# Shaping a nanobody against a diatom Costars domain

The surface this nanobody covered, on a Costars domain-containing protein from Skeletonema marinoi, had two parts: a helical stretch bearing lysines, and neighboring loops with exposed hydrophobic side chains. All structures and effects below came from computational prediction, and none was confirmed by experiment.

Target sequence: MIMSNSASIVNEVEERLNNEIEQLKKDIWRVGDPEKPQVAFGELFDDEQTQQHYEGLAATLKAAKKRGIVTYKSPILLKGAHDKVMVNLVDTSPQGESETTTNGVSSSKE

Starting nanobody: EVQLVESGGGLVQAGGSLRLFCAASGFTFRFDDVAWLRQAPGKRREWVALIEDDGKLQYADSVKDRFTISRDNAKNTVSLQMNSLKPEDTAIYFCARQNSRGDELWGQGTQVTVSS

Modelled complex:
């Protein structure tokens, strides 16, 4: 969707979420199992670098789950209660691959 | 200034019913995910029921068809109706809320004891 005025606010919010989800893929690989992209929620939450990347990790995980990018077997992730719940990365593609629409958009106009 | 207060716990015979309430003060539940969790003696805290901000309901298999979570926006409460109670439902029940940014708030818990 492309709008002239109010779309800039919507695009800003969507871009922030997209950036967090791309960072989430990297953090799952970095903190989790080197052979398969999965990590316990508590381990991901407690990681110092992860704590700097998200306004709210659980909210980013919920959005990623709705998009089919991650899976986990709990309807809600609460720190303390769900630390052992495994988060699995389903979509390992770098951002540009699965959303390469009109390539000249991402870096200002290419 | 913001808090959750659970109430409605108590002692009940197996097969009986009990209704728990979770009241919010200092904020409005209407836009939040609200969950009930419970912790039995010697066990980890486990999720029981969830009502999402859009009204979607989810239940743990162990309580499905016996428990009903509902939201009352006019009273700013969430309740858990517990029917056909069993001794294994004995636990401290906690209300927790998570807003759209992922911020958590927990109540202090209310004891439910089901005697056989």

Residues are numbered sequentially along each chain, without an antibody numbering scheme. At the outset, the binder's Asp33 formed a salt bridge with target Lys62, while its Trp47, Leu50 and Gln58 gathered around target Pro75. Its Leu37, Gln98, Glu104 and Trp106 met target Leu78.

Each mutant was compared with the reference, the best design up to that point. Substitutions always refer to the binder.

## 1. Gly102Ile

Gly102Ile led to a large loss of predicted affinity. The CDR3 glycine had only grazed target Ala59, and with isoleucine there was no reliable binding pose. A branched side chain may have been too bulky so near the helix.

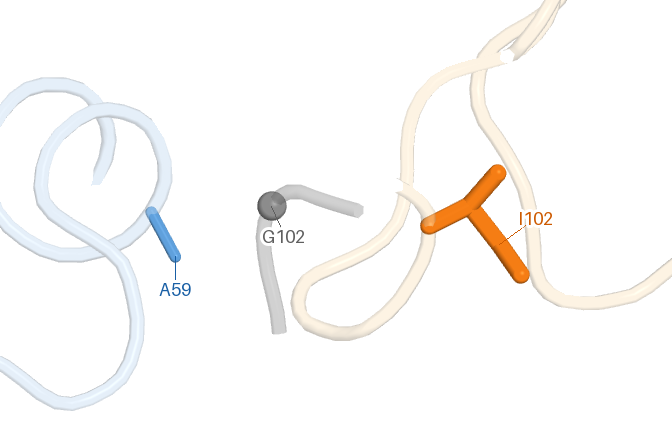
Gly102Ile overlaid on the reference pose near target Ala59, with the old side chain gray, the new one orange and the target blue. In every panel, a dashed line is a polar contact in that particular model; the description keeps to bonds found in a majority of the models.

## 2. Asp33Glu

Introducing Asp33Glu brought a decline in predicted binding. The CDR1 aspartate had paired with target Lys62, whereas the mutant could not be placed confidently. Glutamate kept the charge but added a carbon, suggesting that reach mattered too.

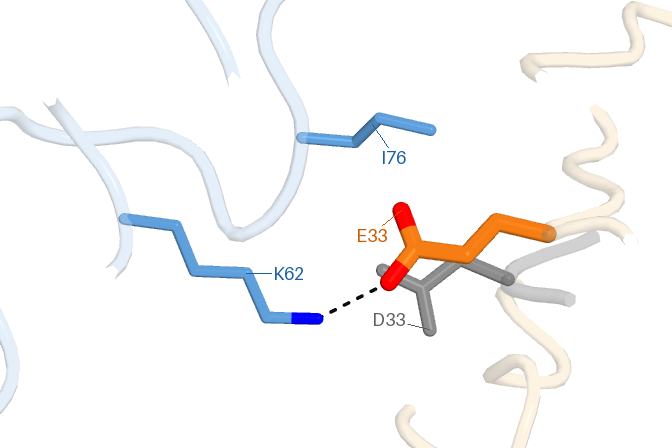
Asp33Glu with target Lys62 and Ile76.

## 3. Ser100Phe

Once Ser100Phe was introduced, the modelled interaction stayed about the same. Serine and phenylalanine both merely brushed target Ala59, so the ring apparently found little to pack against.

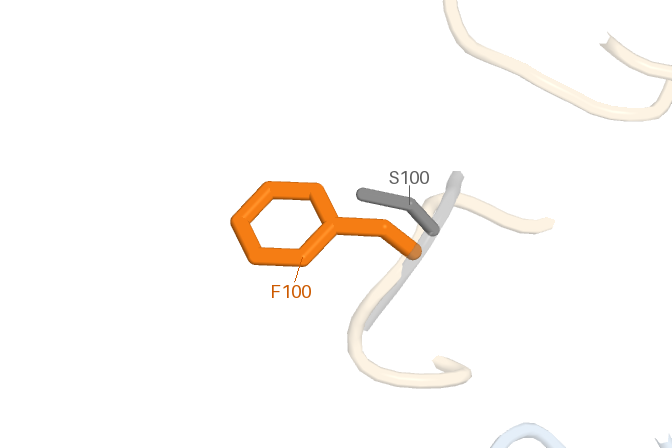
Ser100Phe, with no target residue close enough to draw.

## 4. Ser100Ala

Ser100Ala left predicted affinity roughly level. The faint contact with target Ala59 survived removal of the hydroxyl. With large and small replacements both tolerated, this CDR3 position looked peripheral.

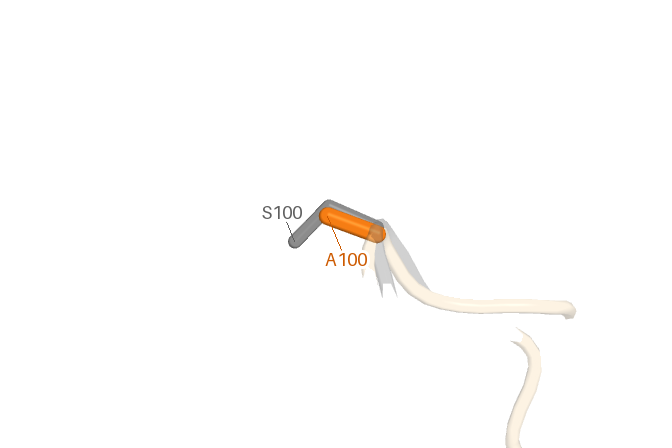
Ser100Ala, with no target residue in drawing range.

## 5. Leu50Val/Gln58His/Gly102Ser

Bringing in Leu50Val/Gln58His/Gly102Ser improved predicted binding, and this mutant became the reference. In CDR2, Val50 kept leucine's contacts with target Pro75 and Ile76, and His58 replaced glutamine against Pro75.

Ser102 went beyond glycine's light touch, nestling against target Gly56 and Ala58 and hydrogen-bonding to the backbone of Ala58 and Ala59. A small polar residue plausibly suited this exposed backbone. The binder's Glu52 also gained a salt bridge with target Lys62, though no single substitution could be credited from this mutant.

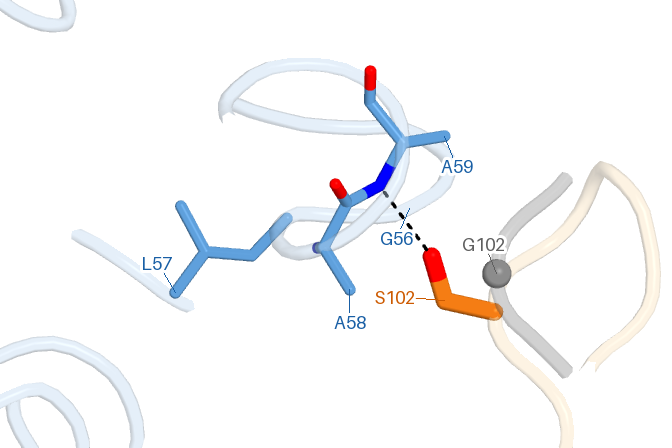
Gly102Ser beside target Gly56, Leu57, Ala58 and Ala59.

## 6. Phe29Leu/Ser100His/Glu104Val

With Phe29Leu/Ser100His/Glu104Val in place, the computed interaction strengthened, and all three were carried forward. Position 29 in CDR1 made no lasting contact before or after, and His100 only skimmed target Glu55, Gly56 and Ala59.

Val104 in CDR3 stayed against target Leu78 but gave up glutamate's packing and backbone hydrogen bond with Lys79. Elsewhere, the binder's Ser102 gained a hydrogen bond to the target's Leu57 backbone, while its Gln98 lost touch with target Ile76. Valine may have been a better neighbor for the nonpolar Leu78, but it was never tested alone.

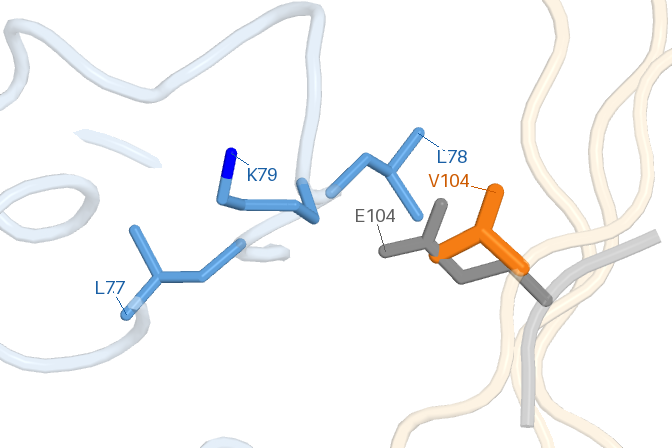
Glu104Val with target Leu77, Leu78 and Lys79.

## 7. Glu52Asp/His58Tyr/Gln98Trp

Glu52Asp/His58Tyr/Gln98Trp cut predicted affinity sharply, leaving no dependable pose. In the reference, Glu52 had paired with target Lys62, His58 had rested on Pro75, and Gln98 had lain against Leu78 while hydrogen-bonding to the Leu77 backbone. Either the shorter acid or the larger rings could have disrupted that fit.

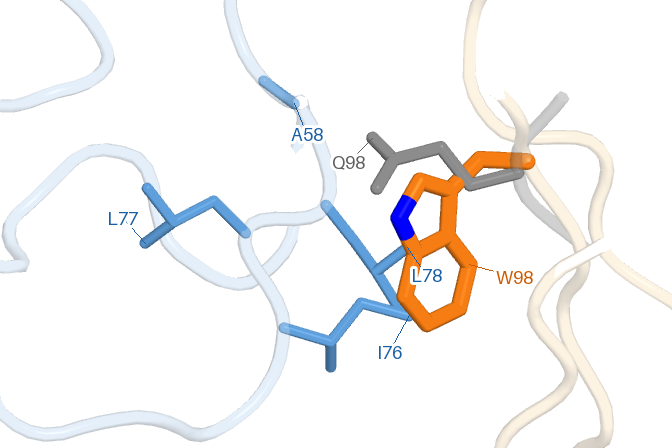
Gln98Trp overlaid on the reference pose, with target Ala58, Ile76, Leu77 and Leu78.

## 8. Asp33Leu/His58Ser/Arg101Tyr

Introducing Asp33Leu/His58Ser/Arg101Tyr lowered predicted binding. Leu33 traded the salt bridge to target Lys62 for glancing contacts with Ile76 and Leu78, and Ser58 no longer held Pro75. Tyr101 settled against target Glu55, which arginine had only brushed.

The binder's Ala35 and Trp106 also lost their packing on target Ile76 and Leu78, respectively. Together, these losses probably outweighed the tyrosine's contact.

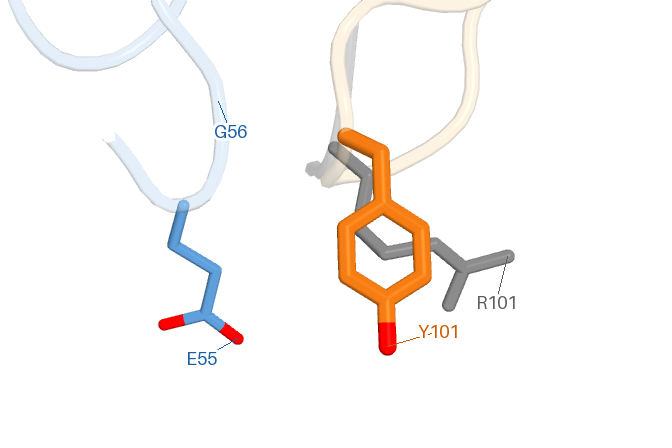
Arg101Tyr near target Glu55 and Gly56.

## 9. Asp33Phe/Glu52Ser/Ser102Tyr

Once Asp33Phe/Glu52Ser/Ser102Tyr was introduced, the modelled interaction weakened greatly and no convincing pose remained. The mutant removed acids that had paired with target Lys62 and put a ring where serine had bonded to the backbone of target Leu57 and Ala58. Lost charge pairing and crowding were both plausible causes.

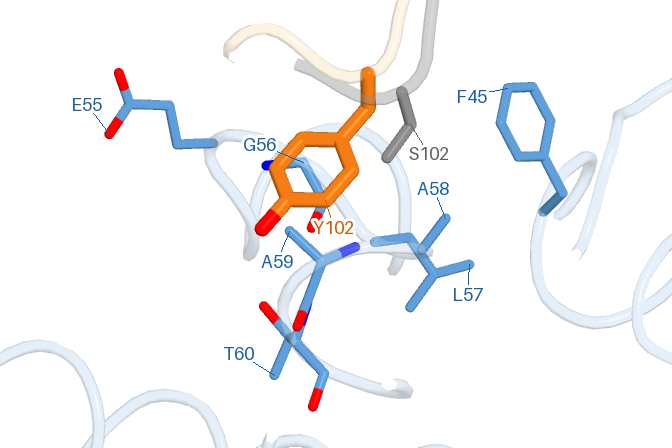
Ser102Tyr overlaid on the reference pose, with target Phe45 and the Glu55 to Thr60 stretch.

## 10. Asp54Thr/His58Ile/Arg101Gly

Asp54Thr/His58Ile/Arg101Gly produced a steep fall in predicted affinity. Thr54 lost aspartate's faint contact with target Lys66, but Ile58 still sat on Pro75, and Gly101 skimmed Glu55 and Gly56 as arginine had. These small contact changes did not explain so large a drop.

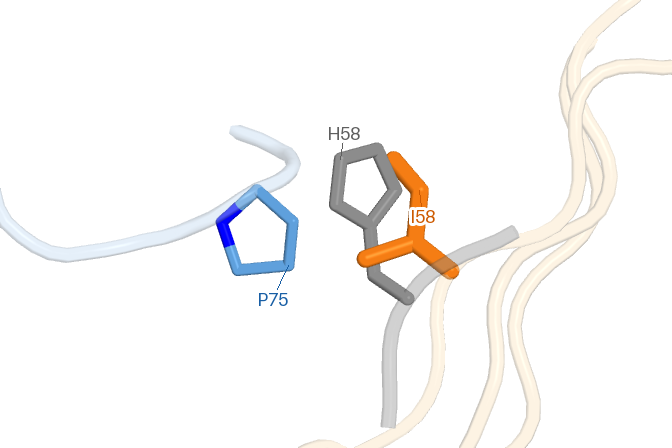
His58Ile against target Pro75.

## 11. Lys56Asp

Putting in Lys56Asp raised predicted binding and gave a new reference. The CDR2 lysine had made no stable contact, whereas aspartate formed a salt bridge with target Lys66. This lone substitution showed the likely value of facing the helix's positive charges with an acid.

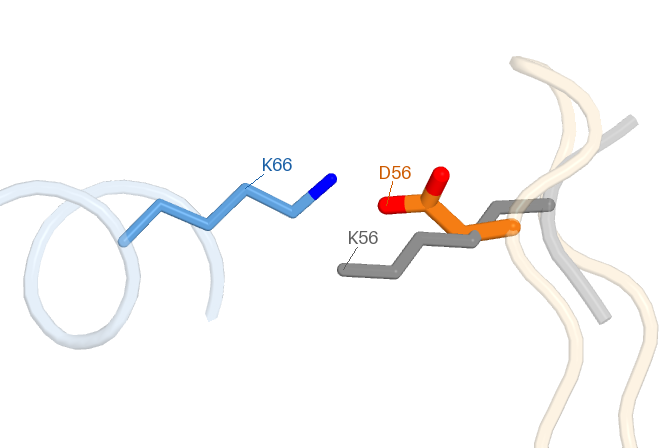
Lys56Asp with target Lys66.

## 12. Arg101Lys

After Arg101Lys, the computed interaction was essentially unchanged. In the current reference, Arg101 formed a salt bridge with target Glu55, while lysine only grazed Glu55 and Gly56. That bridge apparently added little, at least while the positive charge remained.

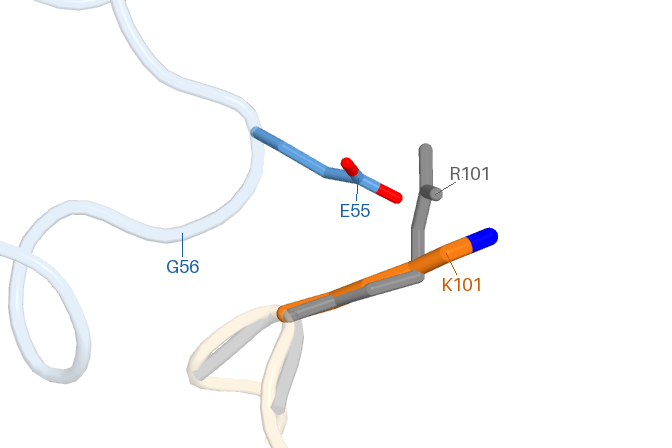
Arg101Lys near target Glu55 and Gly56.

## 13. Asp54Gly/Arg101Pro/Ser102Phe

Asp54Gly/Arg101Pro/Ser102Phe caused a large loss of predicted affinity, with no trustworthy pose. Asp54 had by now been bridging to target Lys66, Arg101 to Glu55, and Ser102 had bonded to the backbone from Leu57 to Ala59. Besides removing charges, the mutant may have distorted CDR3 with proline or crowded the helix with phenylalanine.

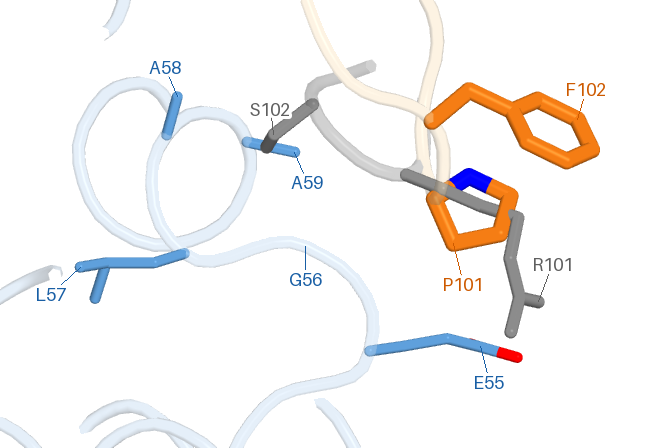
Arg101Pro and Ser102Phe overlaid on the reference pose, with target Glu55 through Ala59.

## 14. Val50Leu

Introducing Val50Leu brought a severe decline in predicted binding. Both residues lay against target Pro75 and Ile76, so the contacts did not account for it. Leucine had been present in the starting design, but here the more compact valine apparently fitted much better.

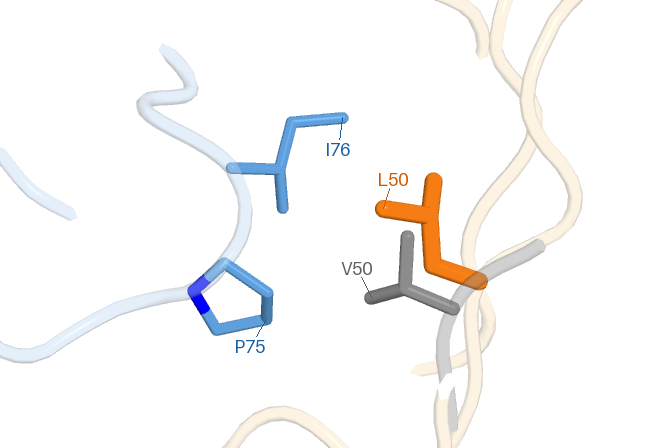
Val50Leu against target Pro75 and Ile76.

## 15. Asp56Lys/Gln98Arg/His100Ser

Once Asp56Lys/Gln98Arg/His100Ser was introduced, the modelled interaction weakened. Lys56 forfeited the salt bridge to target Lys66, undoing the earlier gain. Arg98 touched target Ala58 and Leu78, but lost glutamine's hydrogen bond to the Leu77 backbone and brought a like charge near Lys62. Ser100, like histidine, only brushed target Gly56 and Ala59. Extra positive charge facing the lysines was a likely cause.

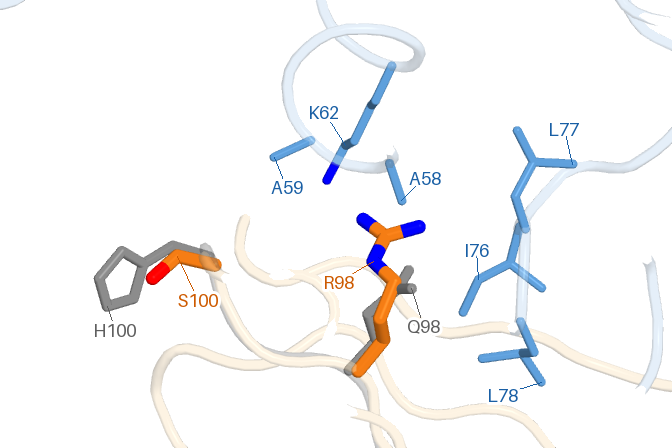
Gln98Arg and His100Ser with target Ala58, Ala59, Lys62 and Ile76 through Leu78.

## 16. Glu52Asp/Asp54Ala/Ala96Gln

Glu52Asp/Asp54Ala/Ala96Gln reduced predicted affinity drastically, and the binder could not be positioned with confidence. Glu52 had spanned target Lys62 and Lys66, Asp54 had paired with Lys66, and Ala96 in CDR3 had lightly touched Leu78. Shortening one acid and removing another may have undone the charge network, though glutamine could also have crowded Leu78.

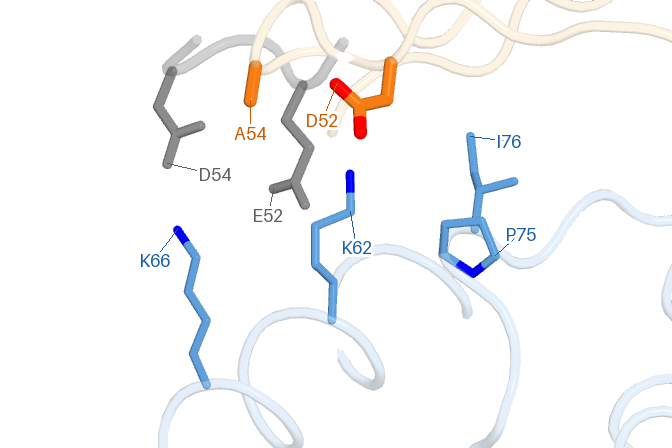
Glu52Asp and Asp54Ala with target Lys62, Lys66, Pro75 and Ile76.

## 17. Val50Phe/Glu52Arg/Ser102Asp

Bringing in Val50Phe/Glu52Arg/Ser102Asp greatly diminished predicted binding and left no credible pose. Phenylalanine added bulk where valine had met target Pro75 and Ile76, arginine reversed a charge facing Lys62 and Lys66, and aspartate replaced the serine bonded to the helix backbone. Any of these could have been responsible.

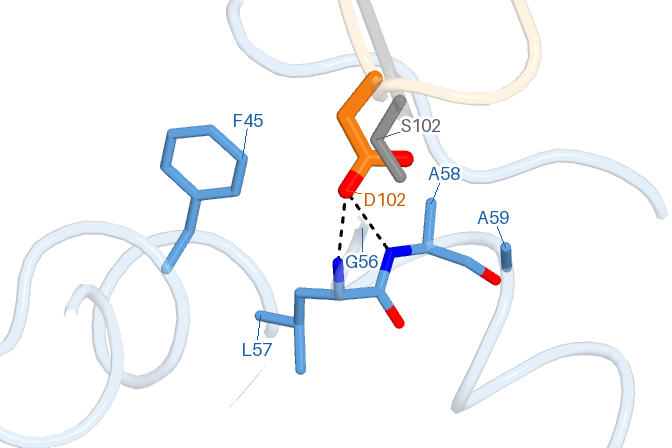
Ser102Asp with target Phe45 and Gly56 through Ala59.

## What this target wants from a binder

The best design was mutant 11, carrying Phe29Leu/Leu50Val/Lys56Asp/Gln58His/Ser100His/Gly102Ser/Glu104Val. It had a confidently modelled interface and was predicted to bind far better than the start.

Final nanobody: EVQLVESGGGLVQAGGSLRLFCAASGFTLRFDDVAWLRQAPGKRREWVAVIEDDGDLHYADSVKDRFTISRDNAKNTVSLQMNSLKPEDTAIYFCARQNHRSDVLWGQGTQVTVSS

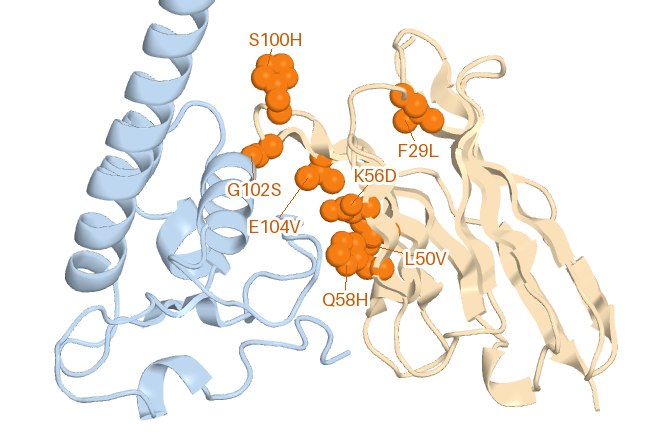
The final complex, with the target pale blue, the binder pale orange and side chains that differ from the start as orange spheres.

The predictions favored acids facing the target's helical lysines: binder Asp33 and Asp53 at Lys62, Asp54 and Asp56 at Lys66, and Glu52 reaching both. Single substitutions supported aspartate over glutamate at 33 and over lysine at 56.

On the target's hydrophobic loop, they favored close nonpolar packing. The binder's compact Val50, with Trp47, His58 and Ala35, covered target Pro75 and Ile76. Its Leu37, Val104 and Trp106 surrounded target Leu78, while Gln98 bonded to the adjacent backbone.

At the start of the helix, they favored a small residue at binder position 102, where serine hydrogen-bonded to the target's backbone. Position 100 was permissive, and 101 accepted either arginine or lysine. The changes to avoid, judging partly from combined mutants, were bulk at 50 or 102, shortening or replacing Glu52, and positive charge near the target's lysines.